# Fitting a minibinder to a SET domain protein

The surface covered by this binder centres on an exposed β-strand, the glycine-rich loop that follows it, and a neighbouring patch with a tryptophan and a histidine. It belongs to a SET domain-containing protein from Cellia. Every structure and outcome here is a computed prediction of binding, and none comes from an experiment.

Target sequence: METCVLIPQEFALAVTGVGARHSSEQTATVWSSVPIPQGRLCYPFQGTVRIDNLAIFTALPDDDIRHRFGLYDEITSVNGRTVRHCNWIRFLRVSETYGPQVNVVCAKVKGEPIYEIVKAIPSHQELVVYYLPEGPEELFFIRMRSQLYRQTMDSILEGKHQPPIPF

Starting binder, 69 residues: GPLKLVSEETARSPDGKIRMKLVVLRKSPDDFIVLMNVQPEAPVTPDEIQAAYEELWQKGLRIVRRALQ

Computed backbone of the complex, before any changes:
């Protein structure tokens, strides 16, 4: 199946389960291809189209949370060939809990889904998103960022002599 | 668990228009991850992009097969 993926240039699709003798299905997830700084904003329809021959044919379930946060995933027939058009959200790994594996947070800001890198991501590391509840997300999102920022700064200060950021 | 780096390769297409990167990681003895990145730096056709990905994929499969021997 030809798959046309709208994806930011700093990201890549990583094909997983390669060589696994019990897996006949390939899976793909979104990984960094370069270091990504904390605070980077990403959008569902951001990037350039890439064309892949992915052996991944399933659509996400209708109740998948990504449908509410900017997912685009359409399967069509072009000249008798099956073609998928999607964005990078289709392959983004979702965490149901906020924990140390989470490096991306998505919330709606004025109705628009915005993805934020909440800790620096080294090259070749999987993106794992946590979706914030809909509602007074602005206040909740600010609290989450402040907590992550504090954790990051505490880690830096324990391992480095860098002074605090001046106001 | 920790992923082991098996290969990390960067290259450009012969005409220099496409930057290509292949990373192969090992999750367990039989389980690998193949990461492919293709970045056009000049105008290219969809067929040129697809050919670059296919080249990376075939190289990734060769690396995995050797590691499984």
């Amino acid at each position: 199946m030809e798959t046309c993926v709208l994806i930011p240039q700093e990201f890549a699709l990583a094909v997983t389960g390669v060589g696994a003798r019990h897996s006949s299905e390939q899976t793909a997830t979104v990984w960094s291809s370069v270091p990504i700084p904390q605070g980077r904003l990403c959008y569902p329809f951001q990037g350039t189209v890439r064309i892949d021959n992915l052996a991944i044919f399933t659509a996400l379930p209708d109740d998948d949370i990504r449908h509410r946060f900017g997912l685009y995933d359409e399967i069509t027939s072009v000249n008798g060939r099956t073609v998928r058009h999607c964005n990078w959200i289709r392959f983004l790994r979702v965490s149901e809990t906020y924990g140390p594996q989470v490096n991306v947070v998505c919330a709606k800001v004025k109705g628009e889904p915005i993805y934020e890198i909440v800790k620096a991501i080294p090259s070749h590391q999987e993106l794992v998103v946590y979706y914030l509840p809909e509602g007074p997300e602005e206040l909740f999102f600010i609290r989450m960022r402040s907590q992550l920022y504090r954790q990051t700064m505490d880690s830096i200060l324990e391992g480095k002599h860098q002074p605090p950021i001046p106001f | 668990g920790p992923l082991k780096l098996v290969s990390e390769e960067t290259a450009r297409s012969p005409d220099g228009k496409i930057r290509m990167k292949l990373v192969v990681l090992r999750k367990s003895p039989d389980d690998f991850i193949v990461l492919m990145n293709v970045q056009p730096e000049a105008p290219v056709t969809p067929d040129e992009i697809q050919a670059a990905y296919e080249e990376l994929w075939q190289k990734g499969l060769r690396i995995v097969r050797r590691a499984l021997q």

The binder has three strands and a helix. Its third strand pairs with the target's backbone around Val15 to Val18, while its helix reaches target Arg50 and Ile51. Each round makes substitutions in the template, meaning the best design so far.

## Round 1: What does p.Asp31Gln do?

It ranks lower than the starting design, which remains the template. Asp31, on the binder's third strand, hydrogen-bonds to the backbone of target Gly17, whereas glutamine only grazes Val18. Binder Asn37 also loses its hold on target Gln9 and Ser33. The helix gains contacts with target Ile51 and Asp52, but these apparently cannot make up for a weaker grip along the strand.

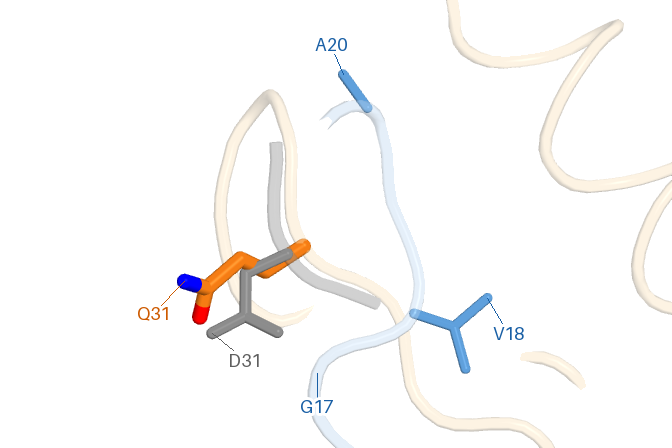
Binder p.Asp31Gln near target Gly17, Val18 and Ala20, with the old side chain gray, the new one orange and target residues blue. In every panel, a dashed line is a polar contact in that particular model; the discussion ignores those that don't recur across predictions.

## Round 2: How does p.Leu35Phe + p.Gln50Phe + p.Glu54Thr fare?

The combination is a predicted loss, with no reliable placement of the binder. In the template, strand residue Leu35 nestles among target Ala12, Ala14, Trp31 and His124. On the helix, Gln50 rests against target Ile51 and Glu54 has no steady partner. Either new ring could crowd the interface, but their effects cannot be separated.

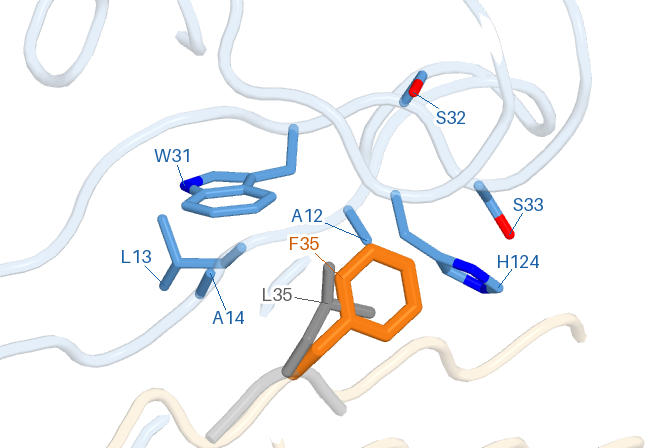
Binder p.Leu35Phe among target Ala12, Ala14, Trp31 and His124.

## Round 3: What comes of p.Gln50Ala?

This is a large predicted gain, and the variant becomes the template. Glutamine lay against target Ile51, while alanine merely brushes Arg50 and Asp52. Binder Tyr53, a helical turn away, now packs on Ile51, although binder Leu35 loses touch with target Ala12. Trimming a long polar side chain may let the helix settle more comfortably, and alanine also favors helical structure.

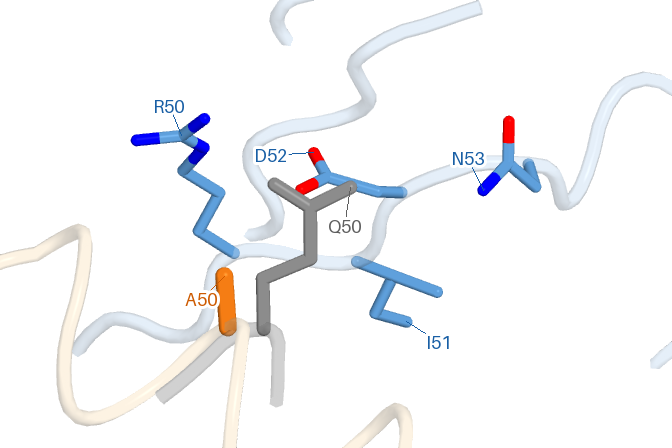
Binder p.Gln50Ala beside target Arg50, Ile51 and Asp52.

## Round 4: Does p.Pro2Arg matter?

The substitution is predicted to be deleterious and is dropped. Neither proline nor arginine in the binder's opening loop makes a lasting contact with the target, so the interface offers no explanation.

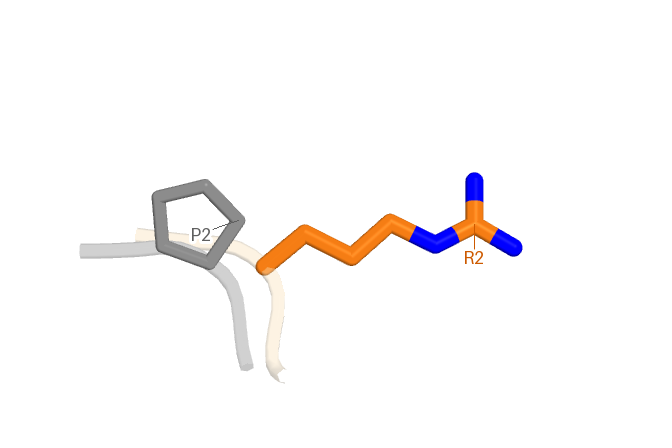
Binder p.Pro2Arg, with no target residue close enough to draw.

## Round 5: What is the effect of p.Glu8Asn?

The variant ranks far below the template. At this position on the binder's first strand, both side chains only skim target His124. The differences lie elsewhere: binder Lys21 loses its hydrogen bond to the backbone of target Ser33, and binder Pro46 picks up target Ile51. The glutamate's negative charge may help position the lysine, though that is only an inference.

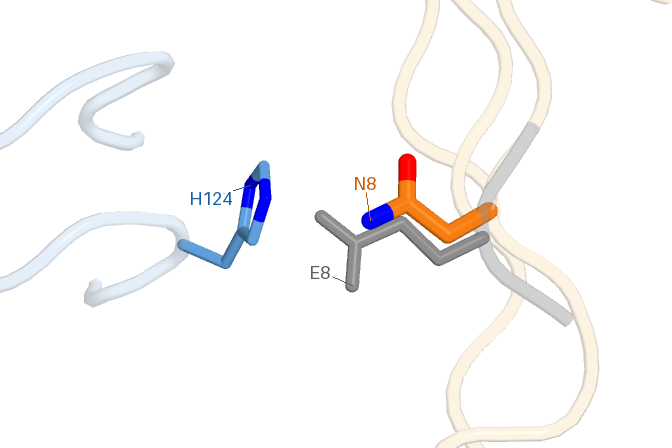
Binder p.Glu8Asn next to target His124.

## Round 6: Where does p.Val34Tyr + p.Met36Ala + p.Ile49Asp rank?

It ranks much lower, and the model cannot dock it with confidence. Binder Val34 normally pairs its backbone with target Val15 and packs on Val18. Strand neighbour Met36 lightly touches target Ala12, Leu13 and Val15, and helix residue Ile49 grazes Val49 and Arg50. Adding bulk, removing nonpolar surface and introducing charge could each contribute.

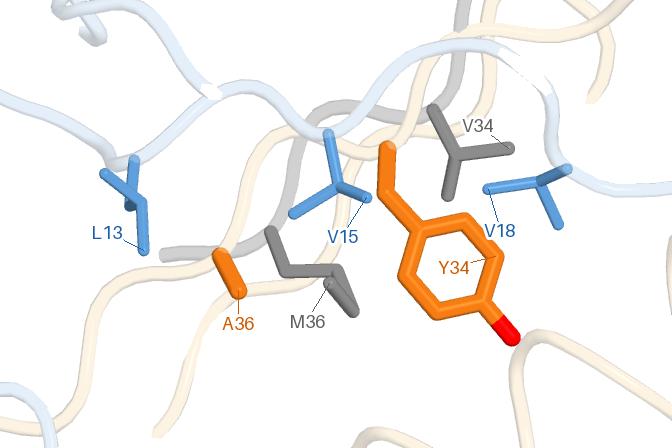
Binder p.Val34Tyr + p.Met36Ala by target Leu13, Val15 and Val18.

## Round 7: What happens with p.Glu8Arg + p.Ala50Leu + p.Val64Asn?

A large predicted loss follows, and the binding geometry becomes uncertain. The set reverses a charge near target His124, restores bulk near Arg50 and Asp52, and makes the helix residue that covers target Val18 polar. Earlier rounds make the first two suspect, but none is isolated here.

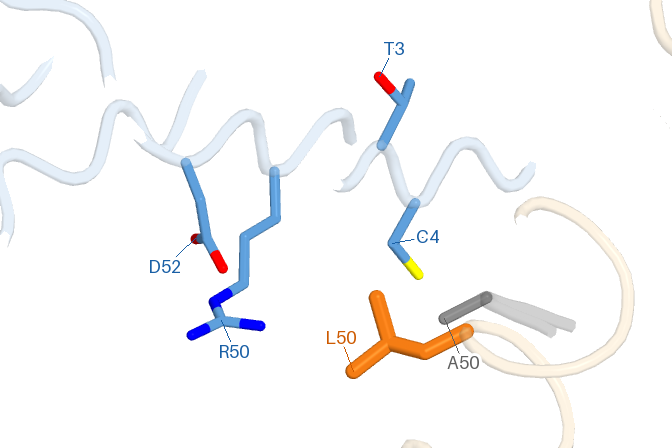
Binder p.Ala50Leu with target Thr3, Cys4, Arg50 and Asp52.

## Round 8: What does p.Tyr53Ala change?

It ranks lower, so the template keeps its tyrosine. That ring extends from the binder's helix onto target Val49 and Ile51, while alanine reaches nothing consistently. Binder Ile49 takes up contact with Ile51, but probably replaces too little of the lost hydrophobic packing.

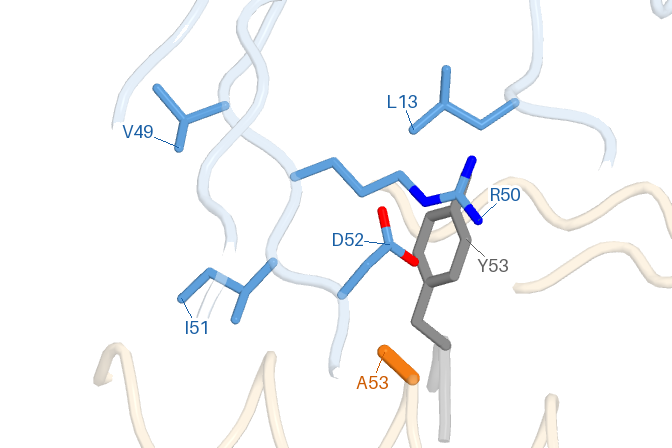
Binder p.Tyr53Ala facing target Leu13, Val49 and Ile51.

## Round 9: How does p.Val34Tyr do alone?

It is predicted to be strongly damaging. Tyrosine keeps both the backbone pairing with target Val15 and the packing on Val18, yet the binder shifts. On its helix, Tyr53 leaves target Ile51 and Val64 leaves target Val18. The ring seems too large for the space valine fills, which could be enough to explain round 6.

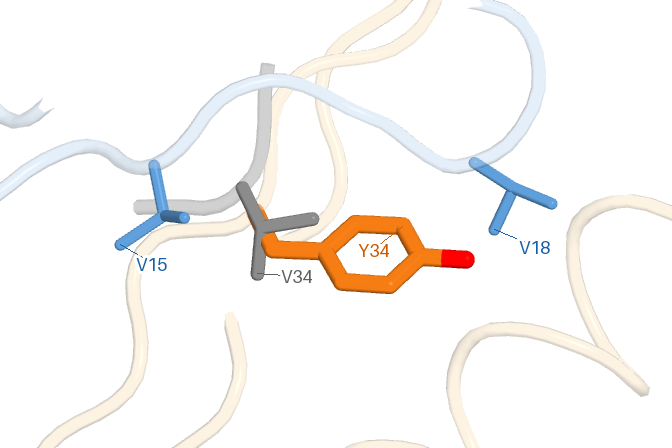
Binder p.Val34Tyr against target Val15 and Val18.

## Round 10: What about p.Phe32Met + p.Ile33Val + p.Asp47Leu?

These rank far lower together and yield no trustworthy complex. Binder Phe32 pairs with the backbone of target Gly17 and Val18 and packs on the latter, while Ile33 lies against target Thr16 and Trp31. Helix residue Asp47 has no stable contact. Losing a ring and a methyl group may loosen the central strand, although the individual costs are unknown.

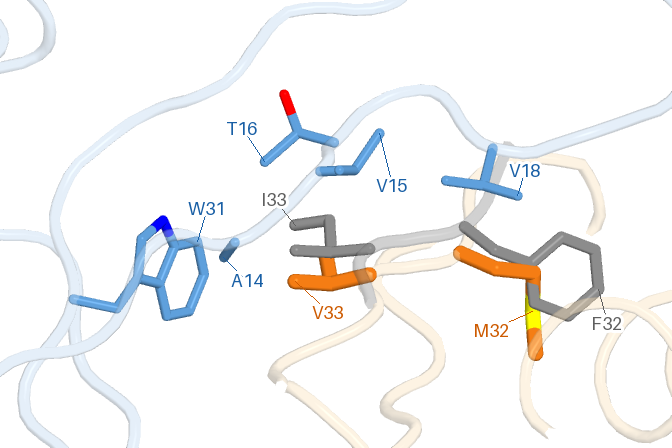
Binder p.Phe32Met + p.Ile33Val near target Thr16, Val18 and Trp31.

## Round 11: What results from p.Val23Thr + p.Ser28Gly + p.Tyr53Phe?

The trio is predicted to be beneficial, and all three enter the template. On the binder's second strand, Thr23 packs on target His124 just as valine did, and position 28 stays clear of the target. On the helix, Phe53 trades the tyrosine's partners, target Val49 and Ile51, for Thr3, Val5 and Leu13. Without a hydroxyl, the ring may better suit this largely nonpolar patch.

Binder Glu8 now hydrogen-bonds to target His124, binder Leu25 packs on that histidine, and binder Asp30 meets target Gly19. Binder Asn37 gives up its bond to target Gln9. The credit belongs to the set as a whole.

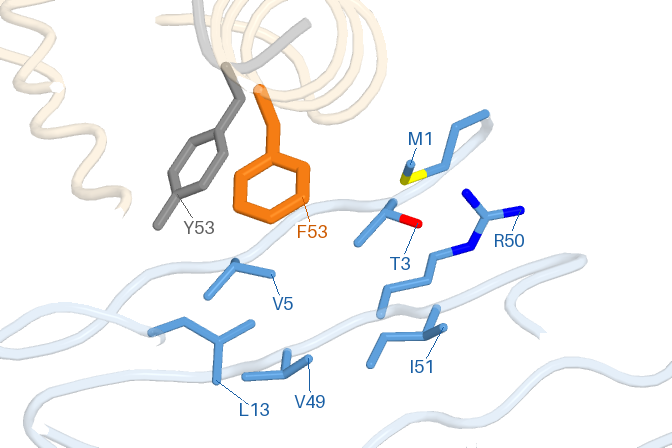
Binder p.Tyr53Phe with target Thr3, Val5, Leu13, Val49 and Ile51.

## Round 12: How does p.Asp30Tyr + p.Met36Glu + p.Asn37Trp compare?

The predicted loss is large, and no dependable binding mode emerges. Binder loop residue Asp30 hydrogen-bonds to the backbone of target Ala20. On the third strand, Met36 pairs with target Leu13, and Asn37 bonds to the backbone of Pro8 and Phe11. Large rings are unlikely to reproduce the bonds of small polar residues, and glutamate would bring charge to a nonpolar stretch.

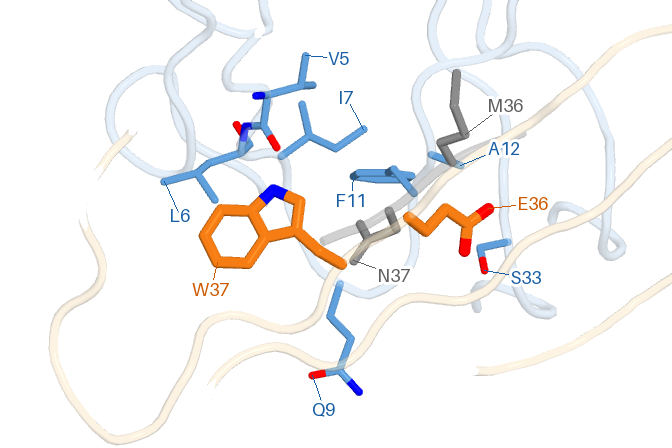
Binder p.Asn37Trp + p.Met36Glu overlaid on the template's pose, near target Ile7, Gln9, Phe11 and Ala12.

## Round 13: What does p.Leu35Gly + p.Gln39Leu + p.Ala50Phe bring?

This variant ranks well below the template and cannot be placed reliably. Glycine removes the strand side chain that fills the space between target Ala12, Ala14, Trp31 and His124. Leucine lacks the amide of binder Gln39, which hydrogen-bonds to the backbone of target Ile7. Phenylalanine adds bulk where Ala50 now grazes target Thr3 and Cys4. Any of these could be responsible.

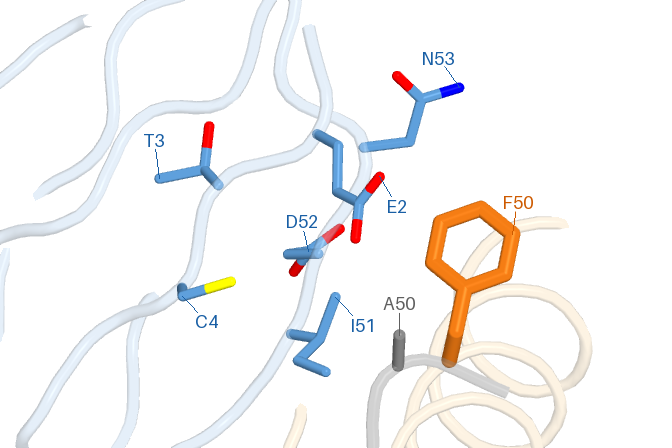
Binder p.Ala50Phe near target Thr3, Cys4, Ile51 and Asp52.

## Round 14: What follows from p.Arg19Met + p.Phe32Tyr + p.Phe53Tyr?

The set is predicted to be highly deleterious. Position 19, on the binder's second strand, has no steady target contact either way. Tyr32 keeps phenylalanine's contacts with target Val18 and adds a backbone bond to Gly17. Tyr53, however, leaves target Thr3, Val5 and Leu13 for Ile51, and binder Leu25 loses target His124. This fits a preference for phenylalanine at 53 without proving it.

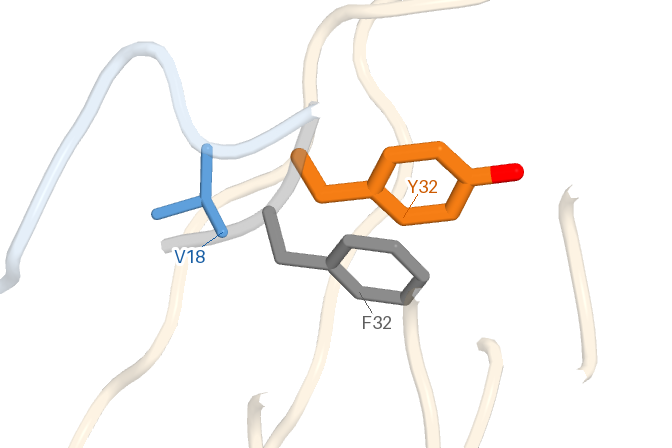
Binder p.Phe32Tyr beside target Val18.

## Round 15: How is p.Glu8Thr + p.Lys21Leu + p.Phe32Val ranked?

It comes out far lower, with the binder's position left unresolved. The substitutions remove the glutamate that bonds to target His124, the lysine that bonds to Ser33, and the ring that covers Val18. Losing contacts on all three binder strands at once is a plausible cause.

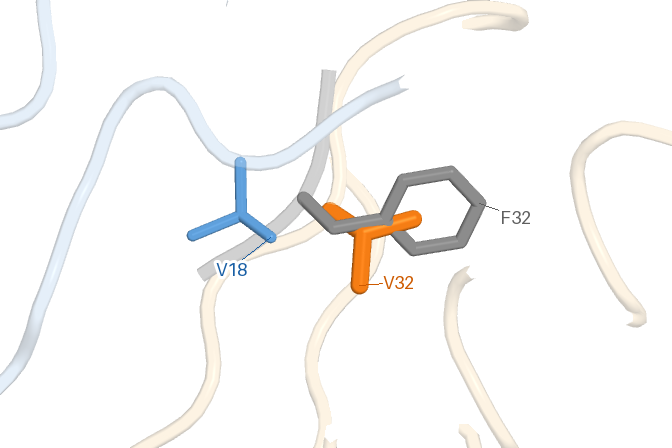
Binder p.Phe32Val overlaid on the template's pose, next to target Val18.

## Round 16: What do we get from p.Glu8Leu + p.Asp30Tyr + p.Glu54Tyr?

The result is a heavy predicted loss with no convincing docked structure. In the template, all three acidic residues make hydrogen bonds to the target: Glu8 to His124, Asp30 to the backbone of Ala20, and Glu54 to the backbone of Met1. Leucine cannot make such a bond, and tyrosine's hydroxyl probably reaches too far, but the separate effects are unclear.

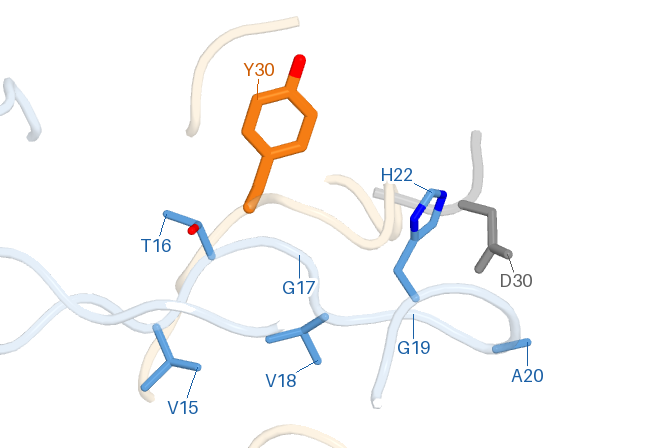
Binder p.Asp30Tyr overlaid on the template's pose, along the target's Gly17 to Ala20 loop.

## Round 17: What difference does p.Leu68Tyr make?

It is predicted to be very damaging and is discarded. Leu68, at the end of the binder's helix, rests on target Ala20. Tyrosine keeps that contact and adds Arg21, while binder Val64 also reaches Ala20. These extra contacts do not explain the drop.

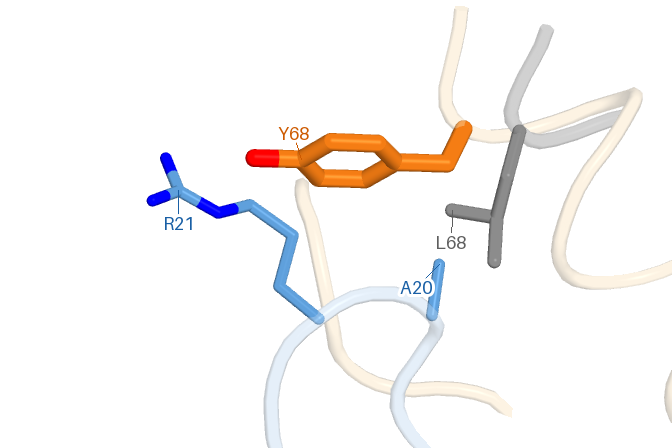
Binder p.Leu68Tyr against target Ala20 and Arg21.

## The resulting design

The best design is the template from round 11, carrying p.Val23Thr + p.Ser28Gly + p.Gln50Ala + p.Tyr53Phe. It ranks far higher than the start, and its interface is predicted with confidence.

Final binder: GPLKLVSEETARSPDGKIRMKLTVLRKGPDDFIVLMNVQPEAPVTPDEIAAAFEELWQKGLRIVRRALQ

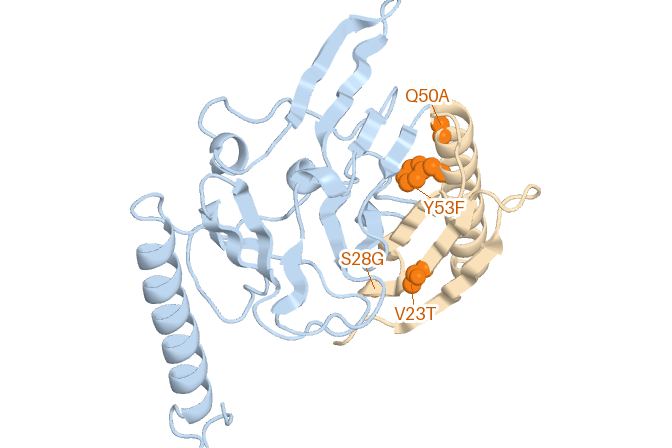
The final complex, with the target pale blue, the binder pale orange and side chains that differ from the start as orange spheres.

## What does this target want from a binder?

The predictions favor a strand that pairs with target Leu13, Val15 and Val18 through binder positions 36, 34 and 32, with well-fitted hydrophobic side chains. Binder Phe32 and a compact Val34 cover target Val18, while Ile33 and Leu35 pack on target Trp31.

Around this core, they favor polar groups with specific partners. Binder Glu8 bonds to target His124 and Lys21 to Ser33, while Asp30, Asn37, Gln39 and Glu54 bond to the target's backbone. Of these, only Glu8 is tested alone.

On the binder's helix, the predictions favor a small residue at 50, an aromatic ring at 53, probably phenylalanine, and leucine at 68. Trp57 and Val64 complete the nonpolar cover over target Val18. They argue against tyrosine at binder 34 or 68, alanine at 53, asparagine at 8, glutamine at 31 and arginine at 2, and, less directly, against restoring bulk at 50.